Antibody Fv variants against a bacterial EexN family lipoprotein

The starting design was an antibody Fv modelled against a mostly helical surface of a bacterial EexN family lipoprotein.

Target sequence: MKKIATIASALIICLSMTGCDDKTSVEWYVKHHEDMFSKYTECLLADSWHEVSCQNVRSAMNLEMEKPDVQDGLAAAREKLIERNRNLMGHK

Starting design: VH: QVQLVQSGAEVKKPGASVKVSCKASGYTFNKYYINWVRQAPGQGLEWMGDIFPARRHTQYDKKFQGRVTMTRDTSISTAYMELSRLRSDDTAVYYCARTDGVGGSHFDMDVWGQGTTVTVSS VL: DIQMTQSPSFLSASVGDRVTITCRASQGIVLFLAWYQQKPEKAPKRLIYAGSSLQSGVPSRFSGSGSGTEFTLTISSLQPEDFATYYCQQSQFLPETFGQGTKLEIK

Modelled complex:
Amino acid sequence: MKKIATIASALIICLSMTGCDDKTSVEWYVKHHEDMFSKYTECLLADSWHEVSCQNVRSAMNLEMEKPDVQDGLAAAREKLIERNRNLMGHK
Amino acid sequence: QVQLVQSGAEVKKPGASVKVSCKASGYTFNKYYINWVRQAPGQGLEWMGDIFPARRHTQYDKKFQGRVTMTRDTSISTAYMELSRLRSDDTAVYYCARTDGVGGSHFDMDVWGQGTTVTVSS
Amino acid sequence: DIQMTQSPSFLSASVGDRVTITCRASQGIVLFLAWYQQKPEKAPKRLIYAGSSLQSGVPSRFSGSGSGTEFTLTISSLQPEDFATYYCQQSQFLPETFGQGTKLEIK
């Protein structure tokens, strides 16, 4: 009698699911552009580039810069910084 | 090697226009802003504006608004600055300089072109 | 516009001296301050960014410090090749603005 039950690599699936769900990793941001833009803008406005999550999102932005949505996201983030700074000067 | 190479010196009469080119090499052109900065003889540095090459998005100092146009041709990794209605006090060296578009350098300039001398005289 | 005022405008010093150049902003800035070195007939070269971060390839005798409205560039032991004009620059507010420069001569 041949056994046809093959043990699926549940450990590989679990490792992939658990290892890939770090929401601050470069790999995660590359797959989740809306979260990448939000975090990038947060880091830019706070100037918090010493934080690992900010370093990671900056790396993800660099890796994806050839994509049009990422180019738009970068431009939008810079516009928010310029507007924030204009408001700090009391510009109307 | 990361490099910005500018067009040669220009001599112009008052009322004319000048267009300076800035050819980038050794990096991904679309990842960096290109700034234009000028320096009159014996004077300091004056920021004129920038362009984001991927989107043609520009910012100009209000002193040059209406006289300056910054453009680019991404197919040859080249940025341009055109200044119109030239006056004698526009005599300066004009520099292009890049800013890391993704951040970390706080919109200052890590690589500069060699400069282009523009002389405006009657 | 943010005015950046450097002092001194002119400085004469000897090789081996410690020199300090000060930059004052007309309004407080966070860390959006850079320092540039410019030699005659050459483009500026970035030395320091983000107030105190040393550009790769710049000798460790250069350092930057300060916050708010007052920033300094220090050369700990002046070398003959440091003869140049030095500029500070803020990039937090548009338009970006530079100090008027400090010309450093070596005796």

Residues are numbered sequentially along each chain, not by an antibody scheme. Heavy-chain Y33, D50 and F107 gathered around target R78. CDR-H2 lay against target M65 and the stretch from Q71 to E79, while CDR-H3 reached target Y40, R58 and N62. The light chain covered target D47 and the stretch from L81 to M89. Every structure described here, and every gain, loss or lack of change, was estimated by computation rather than measured.

1. Heavy-chain Y33K replaced a CDR-H1 tyrosine that rested against target R78. The predicted effect was negative. The mutant could not be placed reliably on the target, so its contacts were unknown. Trading an aromatic ring for a positive charge beside an arginine plausibly cost packing and added repulsion.

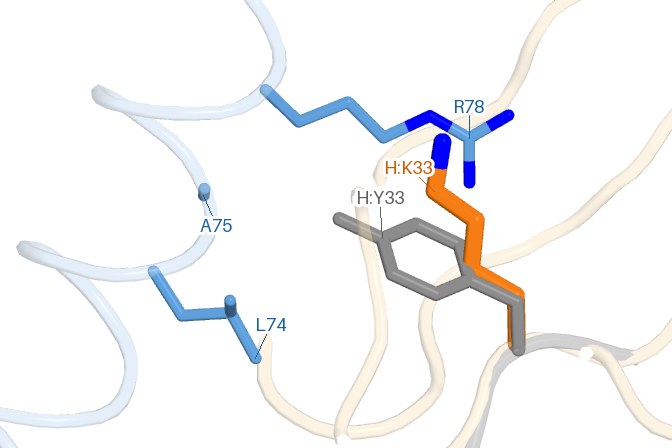
Heavy-chain Y33K laid onto the earlier design's pose, with the old side chain in gray, the new one in orange and target L74, A75 and R78 in blue. Each close-up shows one of several predicted models, with close polar atoms joined by dashes; the text goes by what most predictions agree on, which may be fewer bonds.

2. Heavy-chain R55S and H57K were made together in CDR-H2, where the arginine formed a salt bridge with target D72 and the histidine packed against and hydrogen-bonded to target E79. The pair was expected to hurt. No dependable pose emerged. Disturbed pairing with these acidic residues was a likely cause, though the mutations' separate shares were unclear.

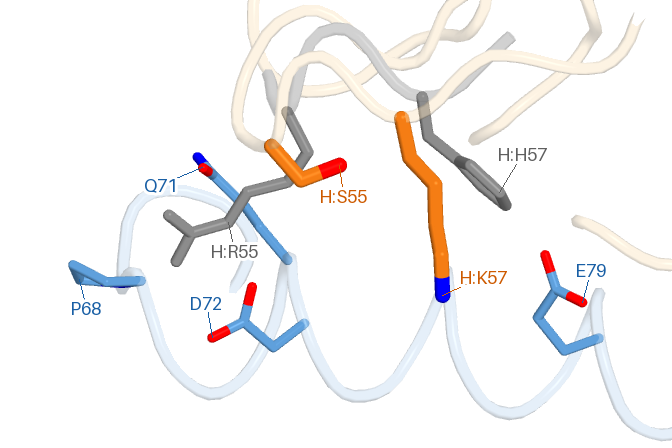
Heavy-chain R55S and H57K with target P68, Q71, D72 and E79.

3. Heavy-chain R55L changed only the arginine that paired with target D72. Its predicted effect was negative, and the starting design remained the running best. The mutant's placement was uncertain. Neither leucine nor serine can form a salt bridge, which suggested that the positive charge mattered here.

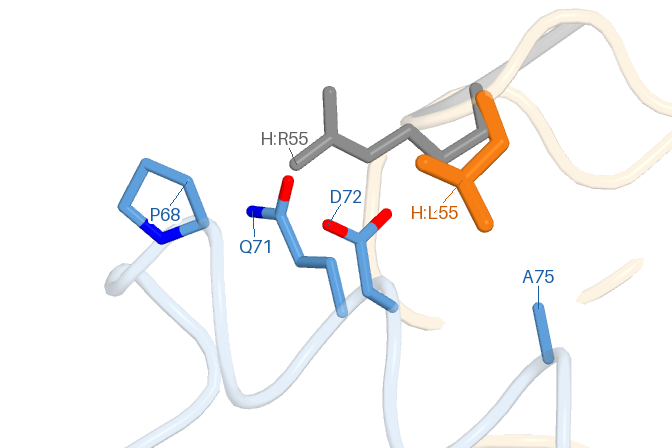
Heavy-chain R55L laid onto the earlier design's pose, with target P68, Q71, D72 and A75.

4. Heavy-chain G104S in CDR-H3 was combined with light-chain L31G in CDR-L1. The old residues only grazed target W49 and D47, respectively. This mutant was expected to help greatly and became the running best. Heavy-chain S104 made a backbone hydrogen bond to target R78, while light-chain G31 had no stable contact. Hydrogen bonds also appeared from the heavy-chain G103 backbone to target R58, and from heavy-chain S105 to the backbone of target L44. Serine may have settled the loop, or removing leucine may have given it room, so neither mutation could be credited alone.

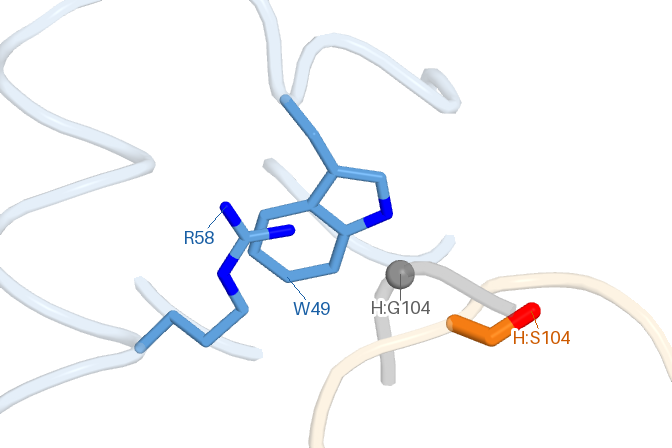
Heavy-chain G104S with target W49 and R58.

5. Heavy-chain T28H altered a CDR-H1 residue that just brushed target E66. The predicted effect was neutral, and the mutation was not kept. Histidine found no lasting partner, as might be expected at the rim of an interface.

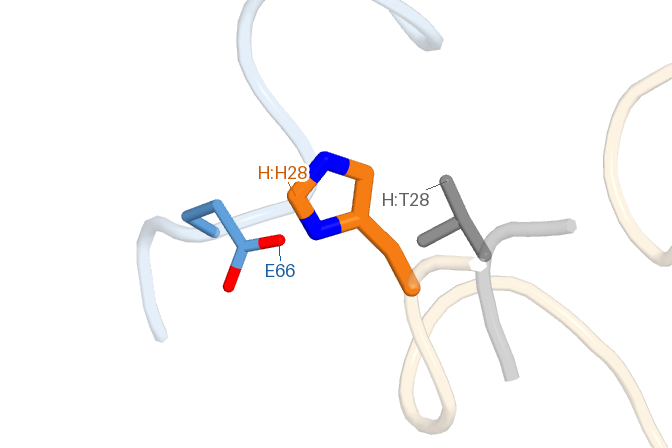
Heavy-chain T28H with target E66.

6. Heavy-chain V102S put a small polar side chain in place of a CDR-H3 valine whose backbone hydrogen-bonded to target Y40. It was expected to hurt badly. The model gave no trustworthy pose. Serine has the same backbone groups, so the loss probably came from the side chain: valine could fill the space near target M61, M65 and L74 with nonpolar bulk and help hold the loop's shape.

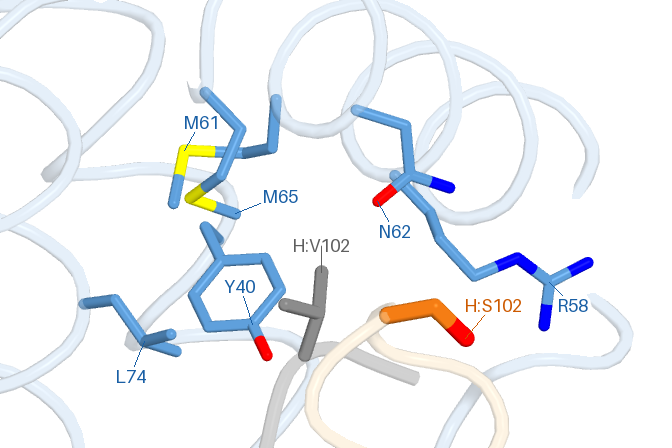
Heavy-chain V102S with target Y40, R58, M61, N62, M65 and L74.

7. Heavy-chain T28F placed an aromatic ring where threonine skimmed target E66. Essentially no change was predicted, so threonine stayed. The ring lay against target M65 and E66, heavy-chain N30 gained a hydrogen bond to target Q71, and heavy-chain F52 met target A75. Light-chain L94, however, lost target I82. Extra contact at this edge apparently brought no net benefit.

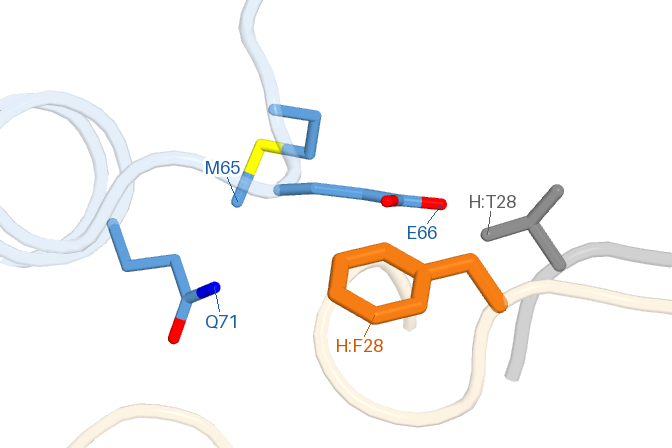
Heavy-chain T28F with target M65, E66 and Q71.

8. Heavy-chain G101Y added a large side chain to a CDR-H3 glycine whose backbone hydrogen-bonded to target R78. The predicted effect was strongly negative. Tyrosine kept that bond and packed against target L74 and R78, so the contacts did not explain the drop. The loop may have needed glycine's small size or its unusual backbone angles.

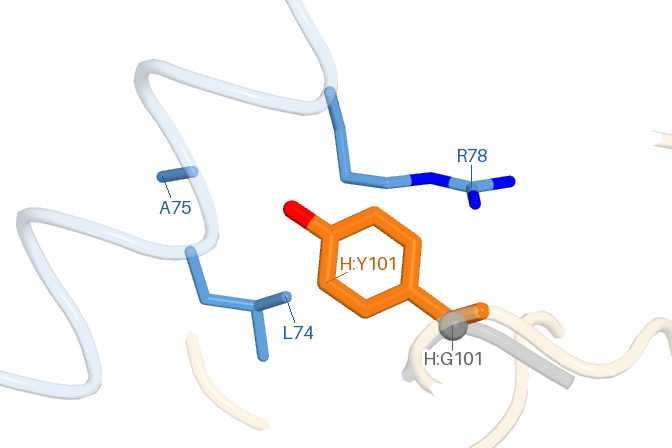
Heavy-chain G101Y with target L74, A75 and R78.

9. Light-chain E96Y changed a CDR-L3 glutamate that had no consistent contact with the target. The mutation was expected to help and joined the running best. Tyrosine made no such contact either. Heavy-chain R55 gained packing with target A75, while heavy-chain F107 lost target R78 and light-chain L94 lost target I82. These shifts offered no clear explanation. This position usually lies near the junction of the two variable domains, so an aromatic ring may have supported the loops better than a charge did.

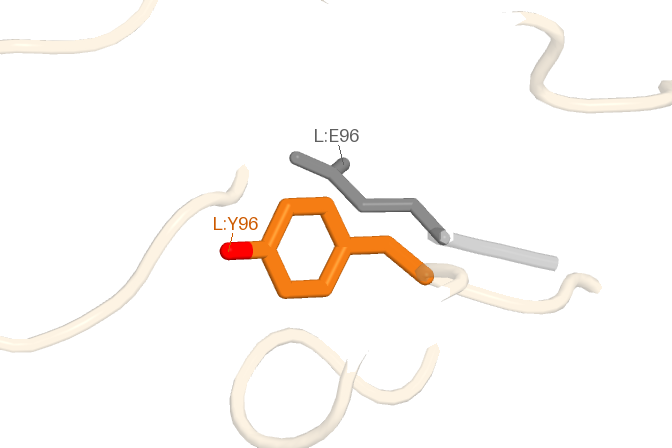
Light-chain E96Y, with no target residue close enough to be drawn.

10. Heavy-chain V102F enlarged the valine whose backbone bonded to target Y40, while keeping it hydrophobic. The predicted effect was negative. Phenylalanine packed against target M61, N62, M65 and L74, but the bond to Y40 passed to heavy-chain G103. Target R78 gained a salt bridge with heavy-chain D50 and lost its bonds to the backbones of heavy-chain G101 and S104. The ring seemed to fit only by displacing the loop.

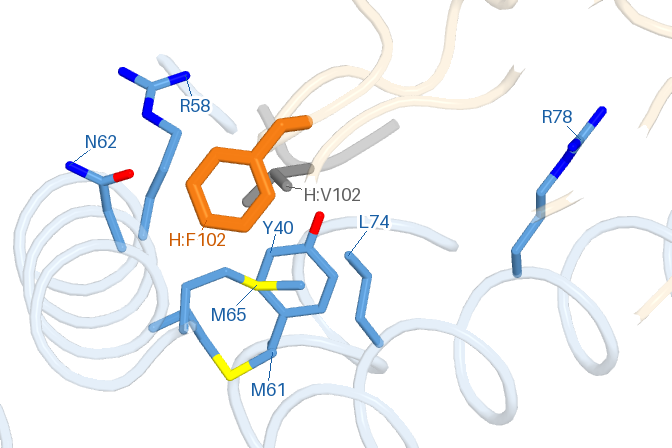
Heavy-chain V102F with target Y40, R58, M61, N62, M65, L74 and R78.

11. Heavy-chain G103E introduced an acid at a CDR-H3 glycine whose backbone hydrogen-bonded to target R58. The predicted effect was positive, and this mutant became the running best. Glutamate lay along target R58, formed a salt bridge with it and hydrogen-bonded to target N62. Among other shifts, heavy-chain V102 gained packing with target Y40, and heavy-chain F52 and R55 with target Q71. Hydrogen bonds from heavy-chain K31 to target N62 and from heavy-chain G101 to target R78 were lost. The new charge pairing probably outweighed those losses.

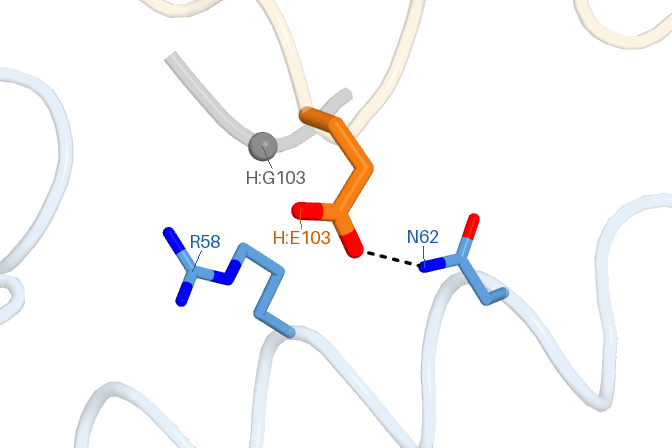
Heavy-chain G103E with target R58 and N62.

12. Heavy-chain F52S removed a CDR-H2 ring that sat against target M65, Q71 and A75. The change was expected to hurt. Serine held no steady contact, although neighboring heavy-chain P53 now touched target M65. This largely nonpolar patch likely needed a broader hydrophobic cover than serine could provide.

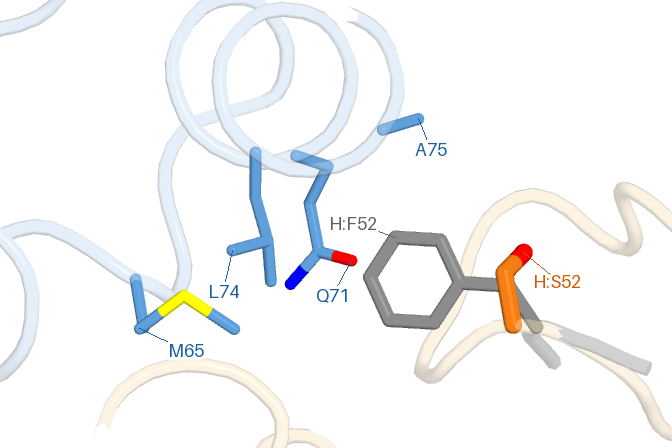
Heavy-chain F52S with target M65, Q71, L74 and A75.

13. Heavy-chain V102Y replaced a valine that by now nestled among target Y40, R58, M61, N62, M65 and L74, its backbone still bonded to Y40. The prediction was for a negative effect. Tyrosine retained these contacts and added hydrogen bonds to the backbones of target R58 and N62. Other contacts rearranged, with heavy-chain F52 and R55 losing their packing against target Q71. As with phenylalanine, the cost of fitting a large ring may have exceeded the value of what it touched.

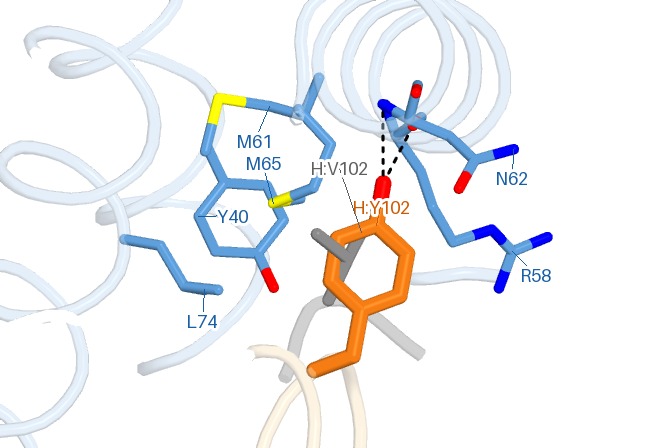
Heavy-chain V102Y with target Y40, R58, M61, N62, M65 and L74.

14. Heavy-chain G101Y was made on the current running best, where the glycine only lightly touched target Y40 and L74. It was expected to hurt severely. Tyrosine again packed against target L74 and R78 and made a backbone bond to R78. Some hydrogen bonds were gained elsewhere, but heavy-chain Y33 lost target R78 and heavy-chain F52 lost target Q71. A large penalty in both backgrounds pointed to crowding or loop strain.

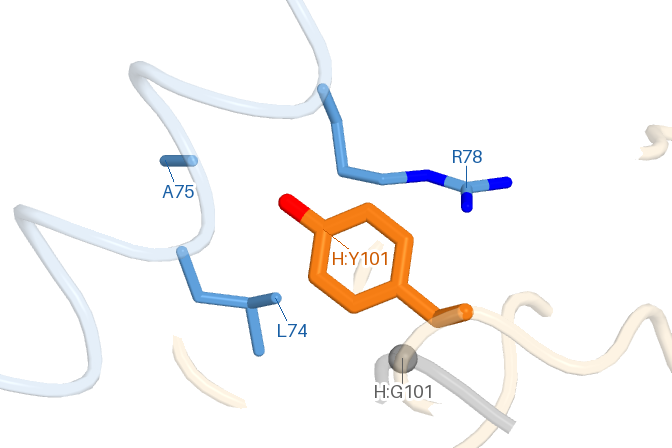
Heavy-chain G101Y with target L74, A75 and R78.

15. Light-chain Q92T shortened a CDR-L3 residue that leaned on target N85 and bonded to it through the backbone. The predicted effect was strongly negative. Threonine preserved both interactions, leaving no local explanation. Farther away, hydrogen bonds shifted and heavy-chain V102 lost its packing with target R58 and M61. Branching close to the backbone may have changed how the Fv sat, but this was speculative.

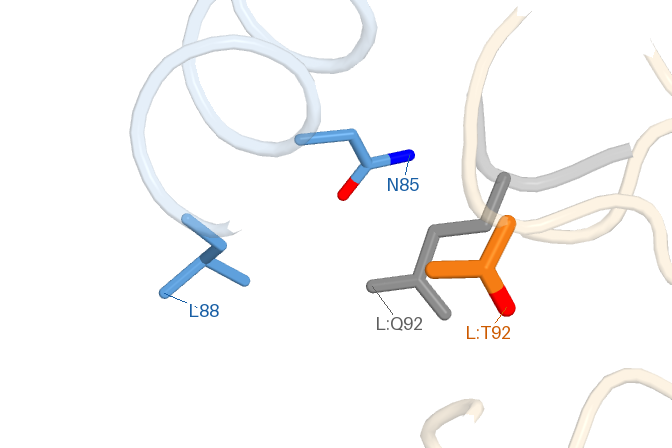
Light-chain Q92T with target N85 and L88.

The best design overall was mutant 11, which carried heavy-chain G103E and G104S with light-chain L31G and E96Y. It was predicted to be far better than the start, and its interface was modelled with confidence.

Final design: VH: QVQLVQSGAEVKKPGASVKVSCKASGYTFNKYYINWVRQAPGQGLEWMGDIFPARRHTQYDKKFQGRVTMTRDTSISTAYMELSRLRSDDTAVYYCARTDGVESSHFDMDVWGQGTTVTVSS VL: DIQMTQSPSFLSASVGDRVTITCRASQGIVGFLAWYQQKPEKAPKRLIYAGSSLQSGVPSRFSGSGSGTEFTLTISSLQPEDFATYYCQQSQFLPYTFGQGTKLEIK

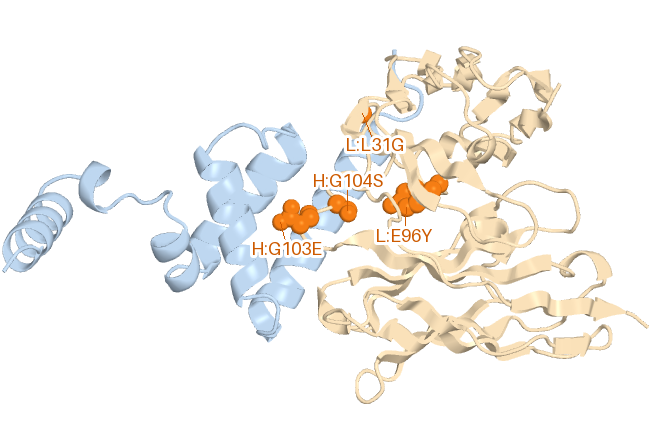
The whole final complex, with the target in pale blue, the binder in pale orange and the side chains that differ from the start as orange spheres.

Against this target, the predictions favored a closely fitted heavy-chain CDR-H3: glycine at 101, a compact hydrophobic valine at 102 among target Y40, M61, M65 and L74, and an acid at 103 facing target R58 and N62. Heavy-chain S104 was favored together with light-chain G31. Around that loop, the predictions preferred aromatic rings at heavy-chain 33 and 52, against target R78 and M65 respectively, and arginine at heavy-chain 55 opposite target D72. On the light chain, they favored glutamine at 92 beside target N85, and tyrosine over glutamate at 96 despite the lack of direct contact. Light-chain F32 and F93 covered target L81 and the N85 to M89 stretch but were never varied, and the changes at heavy-chain 28 made little difference. The changes to avoid, by these predictions, were large rings at heavy-chain 101 or 102, serine at heavy-chain 52 or 102, lysine at heavy-chain 33, loss of the charge at heavy-chain 55, and threonine at light-chain 92.